Side-chain substitutions in a nanobody against a Sesamum latifolium protein

The target was an integrase zinc-binding domain-containing protein from Sesamum latifolium, possibly a single domain of it.

Target sequence: MGEPWFADFANFLAGKVIPSHLSYQQRKRFFSDIKYYLWDEPYLYKQCGNGMVRRCVSEEEIQSILGFCHDREVGGQHGGAKTAAKVLQCGFYWPSLFKDAHKVQQQFSRVGFTLDKPKDSP

Starting nanobody (VHH): DVQLQESGGGLVQAGGSLRLSCAASGSISSLALIGWWRQAPGKEREFVARITKKGSILLADSVKGRFTISIDSAENTLALQMNRLKPEDTAVYYCFAFQGLNYWGQGTQVTVSS

Co-folded model of the target and the binder:
């Protein structure tokens, strides 16, 4: 299992460990981006532009969070966008969240198993 | 549960100064982050300045050199000193805190006339 996408930010903010694998340009971007991350043990948070501070989510939690948010926002024609909005409203963040929310909607639409019957749908 | 109350907003001429304060119901020193956001009419809320628990300060580029953020530990208040105000600084200014959850004050109106 690989490290979470935010590992370099967390390691630097928690222990001042500078990532060794970054190119010069990647290090410049890293130090520019890190200003918007906040380590509050045991979690990393991102300060988002509209004022919400959101928890950075590891890859292993993404599907659980997407499923939870999809189940609570199902009922419209645009489930992917509504799922992404619910993820953000609940205070979660990861770089590909909109892409992943749309994939979950497609998954529920295609599989014909109990996944075609979201909660609160007859 | 954190309650936040802003004060110090008002009307000021361009080039002038204002000092905003934010009182918190709990110890400010225990908060992971406290700061100021603002929202002008017809615009999205935007970041102004914040202080983290470790004392790290960040200011938006648009206010660097003009605004100063500070904590008065004895009064348990957050302050924003706003100097050389411009009409584009006109907005409702919100105190914001984060400690596991996001907390917002009611906002205080700052109006900068030309």
């Amino acid at each position: 299992m690989g490290e979470p996408w935010f590992a370099d930010f967390a390691n630097f903010l928690a222990g001042k460990v500078i990532p060794s694998h970054l190119s010069y340009q990647q290090r410049k971007r890293f130090f520019s981006d890190i200003k918007y991350y906040l380590w509050d043990e045991p979690y990393l948070y991102k300060q988002c532009g509209n004022g919400m501070v959101r928890r950075c989510v590891s890859e292993e939690e993404i599907q659980s969070i997407l499923g939870f948010c999809h189940d609570r926002e199902v009922g419209g024609q645009h489930g992917g966008a509504k799922t992404a909005a619910k993820v953000l409203q609940c205070g979660f963040y990861w770089p590909s969240l909109f892409k992943d929310a749309h994939k979950v909607q497609q998954q529920f639409s295609r599989v014909g198993f109990t996944l075609d019957k979201p909660k609160d749908s007859p | 549960d954190v309650q936040l109350q802003e004060s110090g907003g008002g009307l000021v001429q361009a080039g002038g100064s204002l000092r905003l304060s934010c009182a918190a119901s709990g110890s400010i020193s225990s908060l992971a982050l406290i700061g100021w956001w603002r929202q002008a009419p017809g615009k999205e809320r935007e970041f102004v300045a914040r202080i983290t628990k470790k004392g790290s300060i960040l200011l938006a580029d648009s206010v660097k050199g003009r605004f100063t953020i500070s904590i008065d530990s004895a009064e348990n208040t957050l302050a924003l000193q706003m100097n050389r105000l411009k009409p584009e600084d006109t907005a409702v200014y919100y105190c914001f805190a984060f400690q596991g959850l996001n907390y917002w004050g009611q906002g205080t109106q700052v109006t900068v006339s030309s």

Residues are numbered sequentially along each chain, without an antibody numbering scheme. All structures and outcomes below were predicted by computer, and none was tested experimentally.

The starting design lay across several target strands and a neighbouring helix. In CDR2, Arg50 hydrogen-bonded to target Gln47 and the backbone of target Lys35, Thr52 met target Leu38, and Leu58 met target Lys35 and Tyr36. CDR3 covered the strands through Phe98 and Asn102, while framework residues Trp37, Phe47 and Trp104 lay around target Gln47, Asn50 and Gly51. Each mutant carried two substitutions in the binder and was compared with the baseline, the best design up to that point.

1. R50G and N102S replaced the hydrogen-bonding Arg50 and also Asn102, which touched target Met52 and Val53 and bonded to the latter's backbone. The pair appeared highly detrimental to predicted binding, and no reliable pose emerged. Glycine has no side chain to make arginine's bonds, a plausible cause, although serine may have contributed.

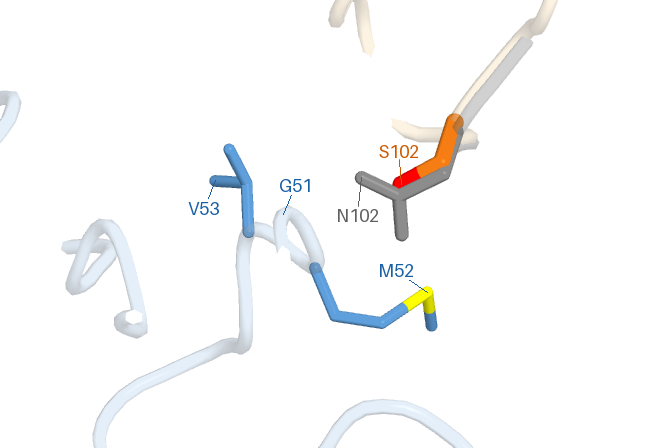
N102S near target Gly51, Met52 and Val53, overlaid on the earlier pose, with the old side chain gray, the new one orange and target residues blue. Each close-up shows one of several predicted models, with close polar atoms joined by dashes; a bond that most other predictions lack is treated as absent in the text.

2. K54N and S56F changed two CDR2 residues: Lys54 grazed target Leu13, and Ser56 had no lasting contact. Against the target, this mutant showed a predicted gain in affinity and became the baseline. Asn54 rested on target Leu13 and hydrogen-bonded to its backbone, while Phe56 lay against target Leu13, Ile34 and Lys35. An aromatic ring suits such greasy helical surface, though either substitution could have supplied the gain. Binder Gly100 also gained a backbone bond to target Asp40, while Asn102 lost its bond to target Val53.

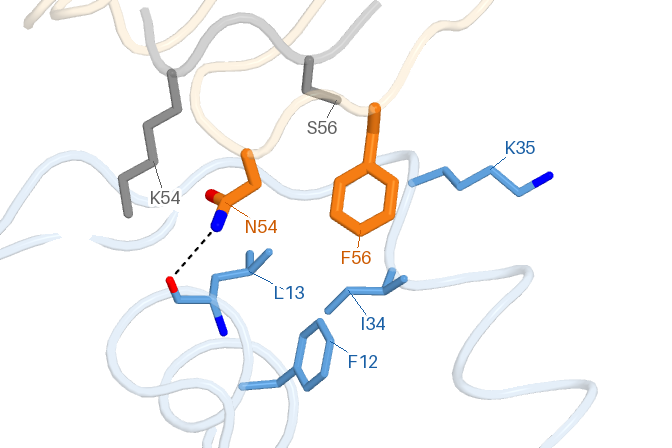
S56F and K54N beside target Phe12, Leu13, Ile34 and Lys35.

3. A32L and G100M enlarged two residues at target Asp40, which Ala32 in CDR1 touched and Gly100 bonded through its backbone. Judged against the baseline, the modelled hold was looser. Leu32 reached target Tyr45 as well as Asp40, but Met100 made no stable contact, and binder Asn54 and Phe56 both left target Leu13. Added bulk may have shifted the binder away from that helix.

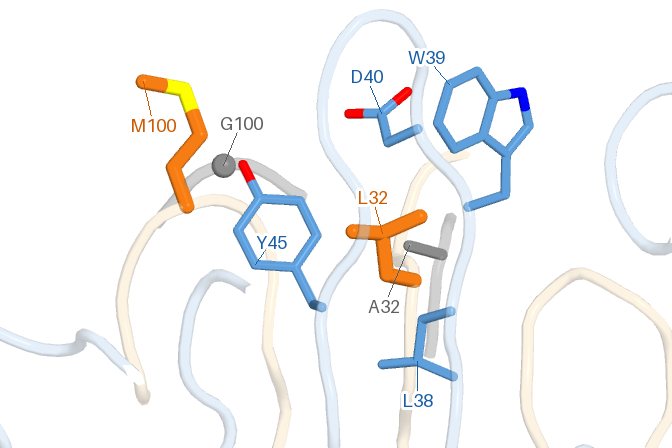
A32L and G100M with target Leu38, Trp39, Asp40 and Tyr45.

4. R50Y and F98D replaced Arg50, bonded to target Lys35 and Gln47, and Phe98, which lay on target Leu38, Tyr45 and Val53. They likely made a far looser binder, and the model found no convincing placement. Tyrosine is poorly shaped to reproduce arginine's bonds, and aspartate would bring charge to a nonpolar patch, so either could have been responsible.

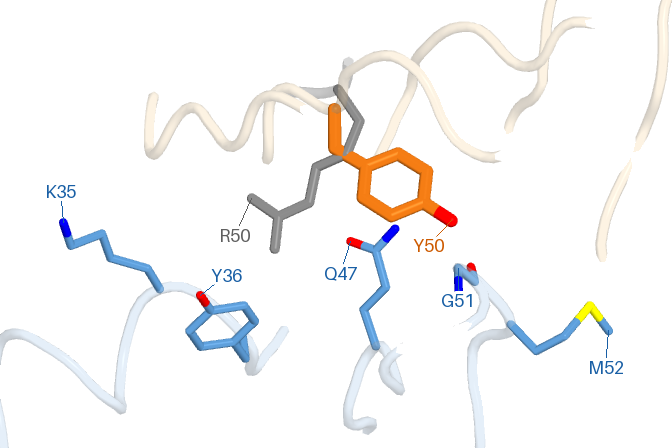
R50Y overlaid on the earlier pose, near target Lys35, Tyr36 and Gln47.

5. A32V and F98L altered Ala32, against target Asp40, and Phe98, on target Leu38, Tyr45 and Val53. Together they appeared very damaging to predicted binding. Val32 added a contact with target Leu38, but Leu98 had no consistent partner, and binder Phe47 replaced Trp37 against target Gly51. Crowding at position 32 or lost packing at 98 may have reseated the binder.

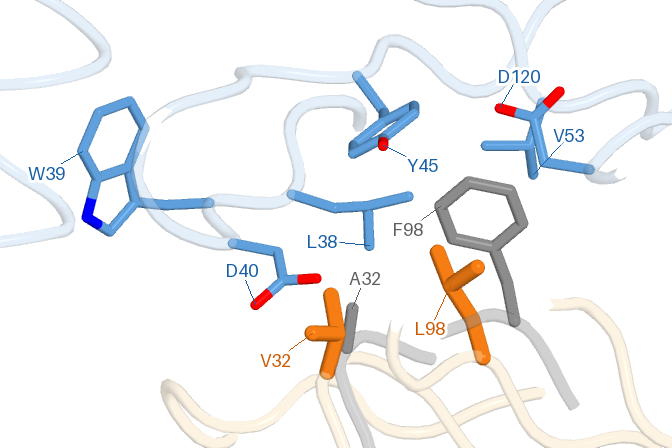
A32V and F98L among target Leu38, Asp40, Tyr45 and Val53.

6. K53H and Q99N changed Lys53, which had no regular partner, and Gln99, which hydrogen-bonded to target Asp40. The computed result was a loss in affinity. His53 also found no partner, and Asn99 only brushed target Asp40. Being one carbon shorter, asparagine probably could not keep the bond, though histidine's share remained unknown.

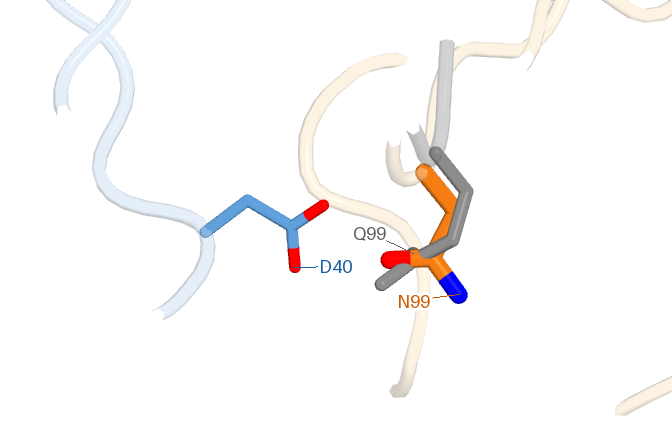
Q99N beside target Asp40.

7. L33R and F98N replaced two residues resting on target Leu38, with Phe98 also covering target Tyr45 and Val53. The predicted hold was much looser than the baseline's, and no dependable pose was obtained. Two polar groups, one of them charged, were probably costly to bury against this hydrophobic surface.

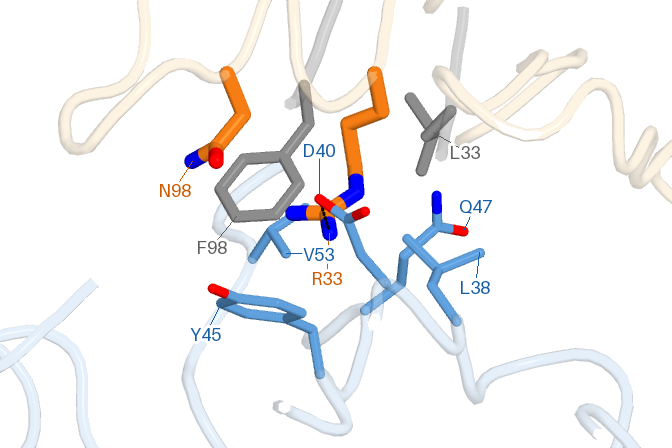
L33R and F98N near target Leu38, Tyr45, Gln47 and Val53.

8. T52R and F98P changed Thr52, by now only skimming target Tyr37 and Leu38, and Phe98 on the strand patch. This mutant was expected to be a far looser binder, and its position on the target was unresolved. Arginine may have been too large for threonine's place, and proline may have distorted the CDR3 backbone.

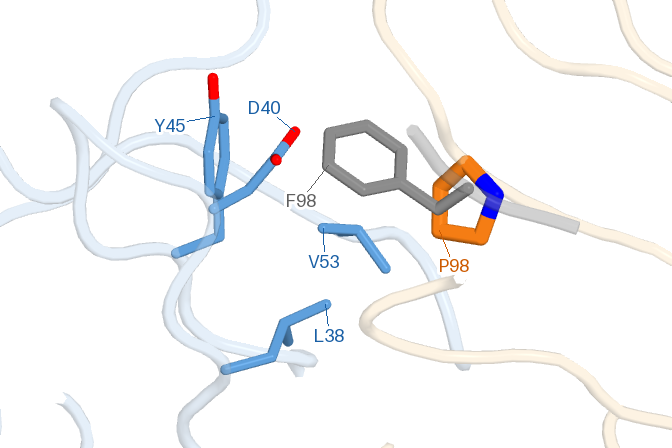
F98P overlaid on the earlier pose, near target Leu38, Tyr45 and Val53.

9. L58M and G100Y replaced Leu58, against target Tyr36, and Gly100, whose backbone bonded to target Asp40. They appeared severely detrimental to modelled binding, leaving no trustworthy pose. Methionine was the more conservative change, so suspicion fell on tyrosine: glycine permits tight spacing and backbone angles that larger residues resist.

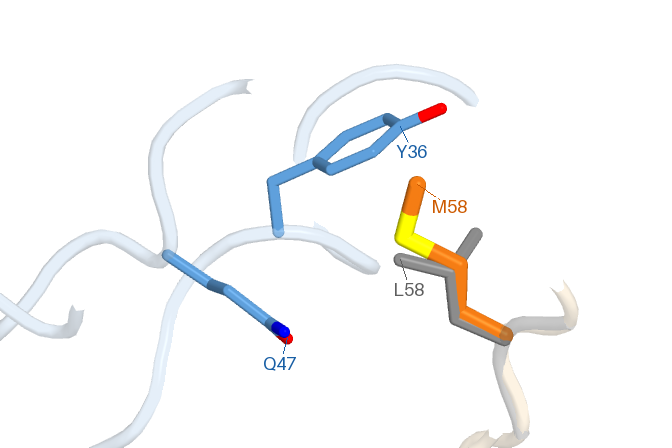
L58M overlaid on the earlier pose, near target Tyr36 and Gln47.

10. L33M and Q99R changed Leu33, on target Leu38, and Gln99, bonded to target Asp40. The prediction was a gain in affinity, and both were carried into the baseline. Met33 kept target Leu38 and reached Gln47, while Arg99 only grazed target Asp40. Elsewhere, binder Phe56 extended to target Phe12, and binder Thr52 settled onto target Leu38 as Phe98 left it. Methionine's flexibility may have improved the fit, and arginine's charge may have suited the nearby acid, although no salt bridge was seen.

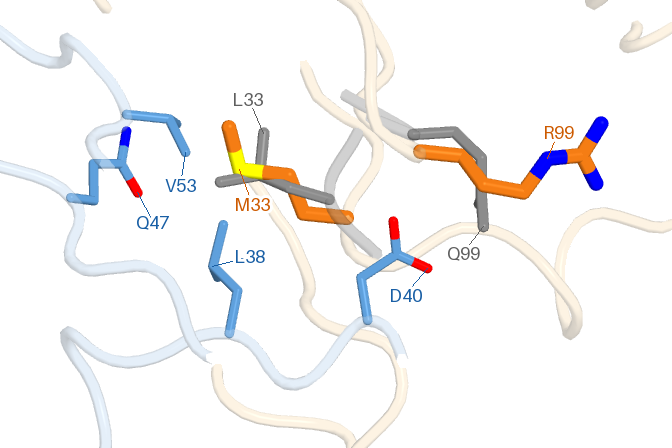
L33M and Q99R with target Leu38, Asp40, Gln47 and Val53.

11. R50Y and R99Y replaced two arginines, the first bonded to target Lys35 and Gln47 and the second at the edge of target Asp40. Compared with the baseline, the computed hold was far looser, with no credible pose. R50Y had now accompanied a large loss with two different partners, which suggested that a rigid ring could not stand in for arginine's hydrogen-bond donors.

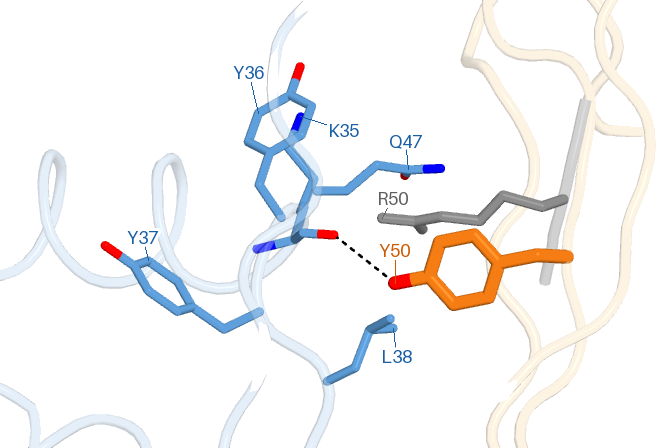
R50Y with target Lys35, Tyr36, Leu38 and Gln47.

12. T52Y and R99K changed Thr52, against target Leu38, and Arg99, in slight contact with target Asp40. They likely made a much looser binder, which the model could not place with assurance. Lysine preserved the charge, so tyrosine was the likelier cause. As with arginine earlier, position 52 seemed short of room.

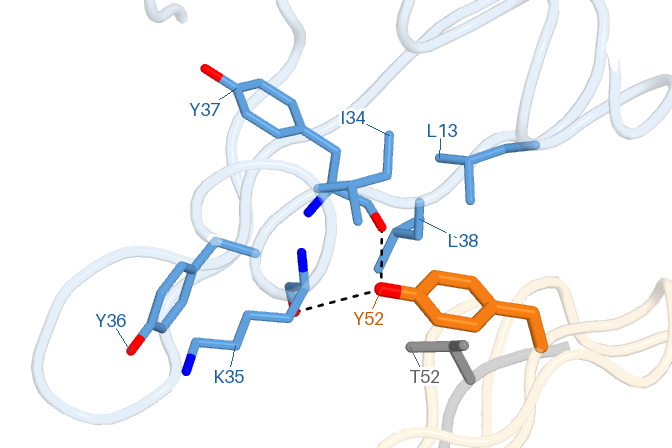
T52Y near target Lys35, Tyr36, Tyr37 and Leu38.

13. L58V and F98S shrank Leu58, on target Tyr36, and Phe98, on target Tyr45 and Val53. The pair appeared inconsequential for predicted binding, and the baseline stood. Val58 still met target Tyr36, while Ser98 had no persistent contact. The ring was therefore dispensable in this background, and the earlier losses involving position 98 could not be assigned simply to its removal.

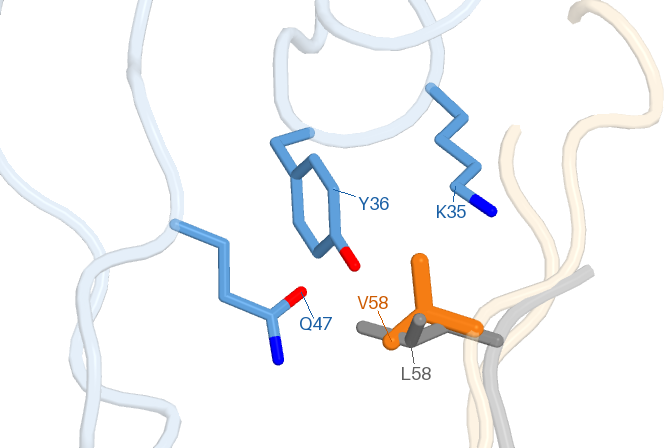
L58V beside target Lys35, Tyr36 and Gln47.

14. K53R and F98I replaced Lys53, which now brushed target Trp39 and Asp40, and Phe98, on target Tyr45 and Val53. Computed affinity was essentially unchanged, so neither was kept. Arg53 hydrogen-bonded to the backbone of target Trp39, and Ile98 retained only target Val53. Binder Met33 and Thr52 both lost target Leu38, so the new bond may have been offset by poorer packing.

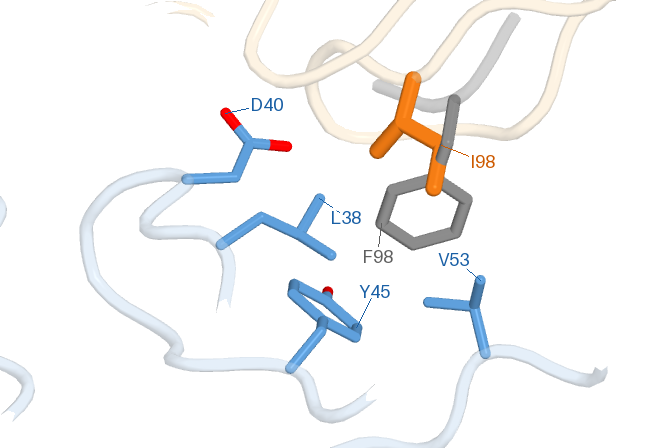
F98I with target Leu38, Asp40, Tyr45 and Val53.

15. A32G and R50G removed the side chains of Ala32, against target Asp40, and Arg50, bonded to target Lys35 and Gln47. The predicted hold was far looser than the baseline's, and no well-defined pose remained. This again pointed to the bonds of Arg50, although a second glycine could also have made CDR1 more mobile.

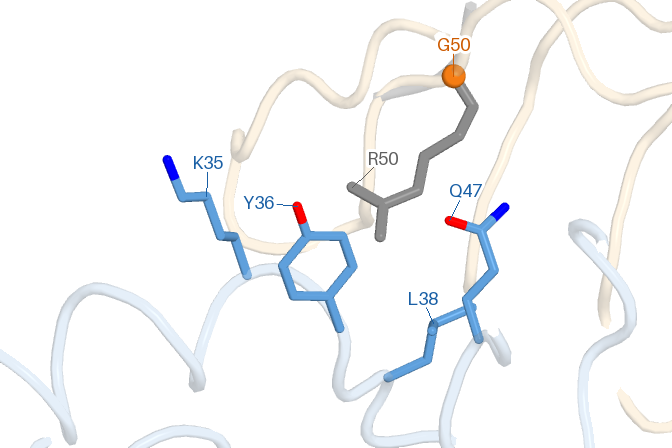
R50G near target Lys35, Tyr36, Leu38 and Gln47.

16. N54V and R99E changed Asn54, which touched target Leu13 and bonded to its backbone, and Arg99, near target Asp40. They likely made a looser binder. Val54, with no side-chain hydrogen-bonding group, made only glancing contact with target Leu13, and Glu99 set a negative charge close to target Asp40. The lost bond and the repulsion were both plausible costs.

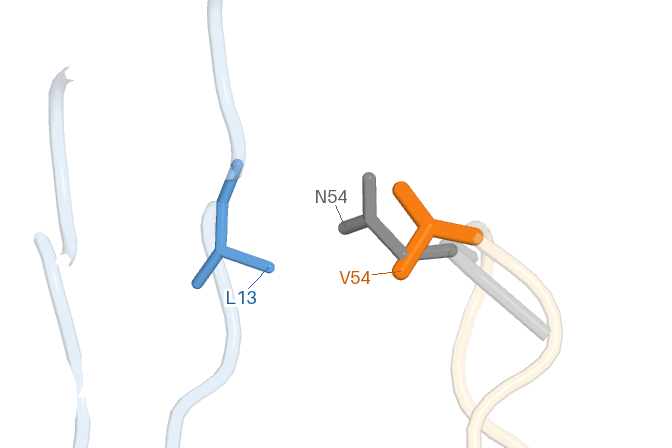
N54V beside target Leu13.

17. T52S and N102D changed Thr52, on target Leu38, and Asn102, which no longer had a steady contact. The pair appeared beneficial to predicted binding and was kept. Ser52 touched target Leu38 only lightly, and Asp102 found no partner, while binder Leu58 gained target Gln47 as Met33 lost it. A smaller residue at 52 may have eased the fit, but the contacts did not clearly explain the gain.

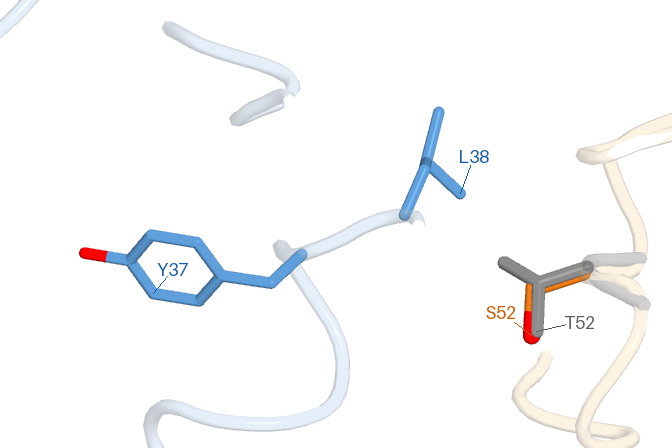
T52S beside target Tyr37 and Leu38.

Mutant 17 was the best design overall, carrying L33M, T52S, K54N, S56F, Q99R and N102D. Its predicted binding was far better than that of the starting design, with moderate confidence in the modelled interface.

Final sequence: DVQLQESGGGLVQAGGSLRLSCAASGSISSLAMIGWWRQAPGKEREFVARISKNGFILLADSVKGRFTISIDSAENTLALQMNRLKPEDTAVYYCFAFRGLDYWGQGTQVTVSS

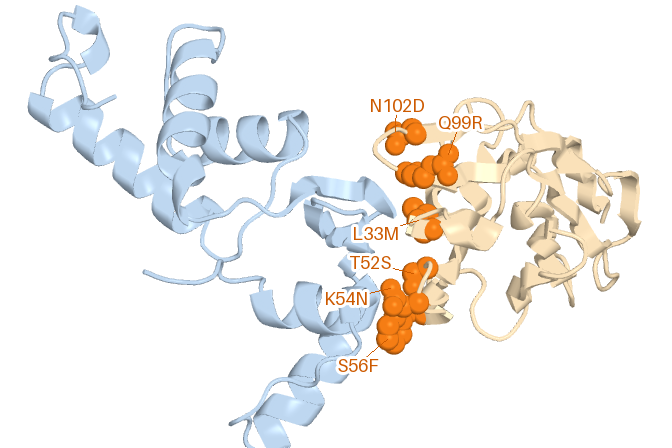
The final complex, with the target pale blue, the binder pale orange and side chains that differ from the start as orange spheres.

Because substitutions came in pairs, the preferences at single positions remained inferences. The predictions favored a binder anchored by Arg50, bonding to target Gln47 and the Lys35 backbone, and every mutant lacking it suffered a large predicted loss. On the target helices they favored an aromatic residue at binder position 56, covering target Phe12, Leu13, Ile34 and Lys35, and a hydrogen-bonding asparagine at 54 for the target Leu13 backbone.

Nonpolar side chains suited the rest of the packing: methionine at 33 on target Leu38, leucine or valine at 58 on target Tyr36, and framework Trp37 and Phe47 on target Gly51. Phe98 covered target Tyr45 and Val53, although serine and isoleucine were tolerated there in the later background. Around target Asp40, the predictions favored alanine at 32, glycine at 100 and arginine at 99. They disfavored bulk at 32, 52 and 100, a charged residue at 33, and an acid at 99 facing the target's own.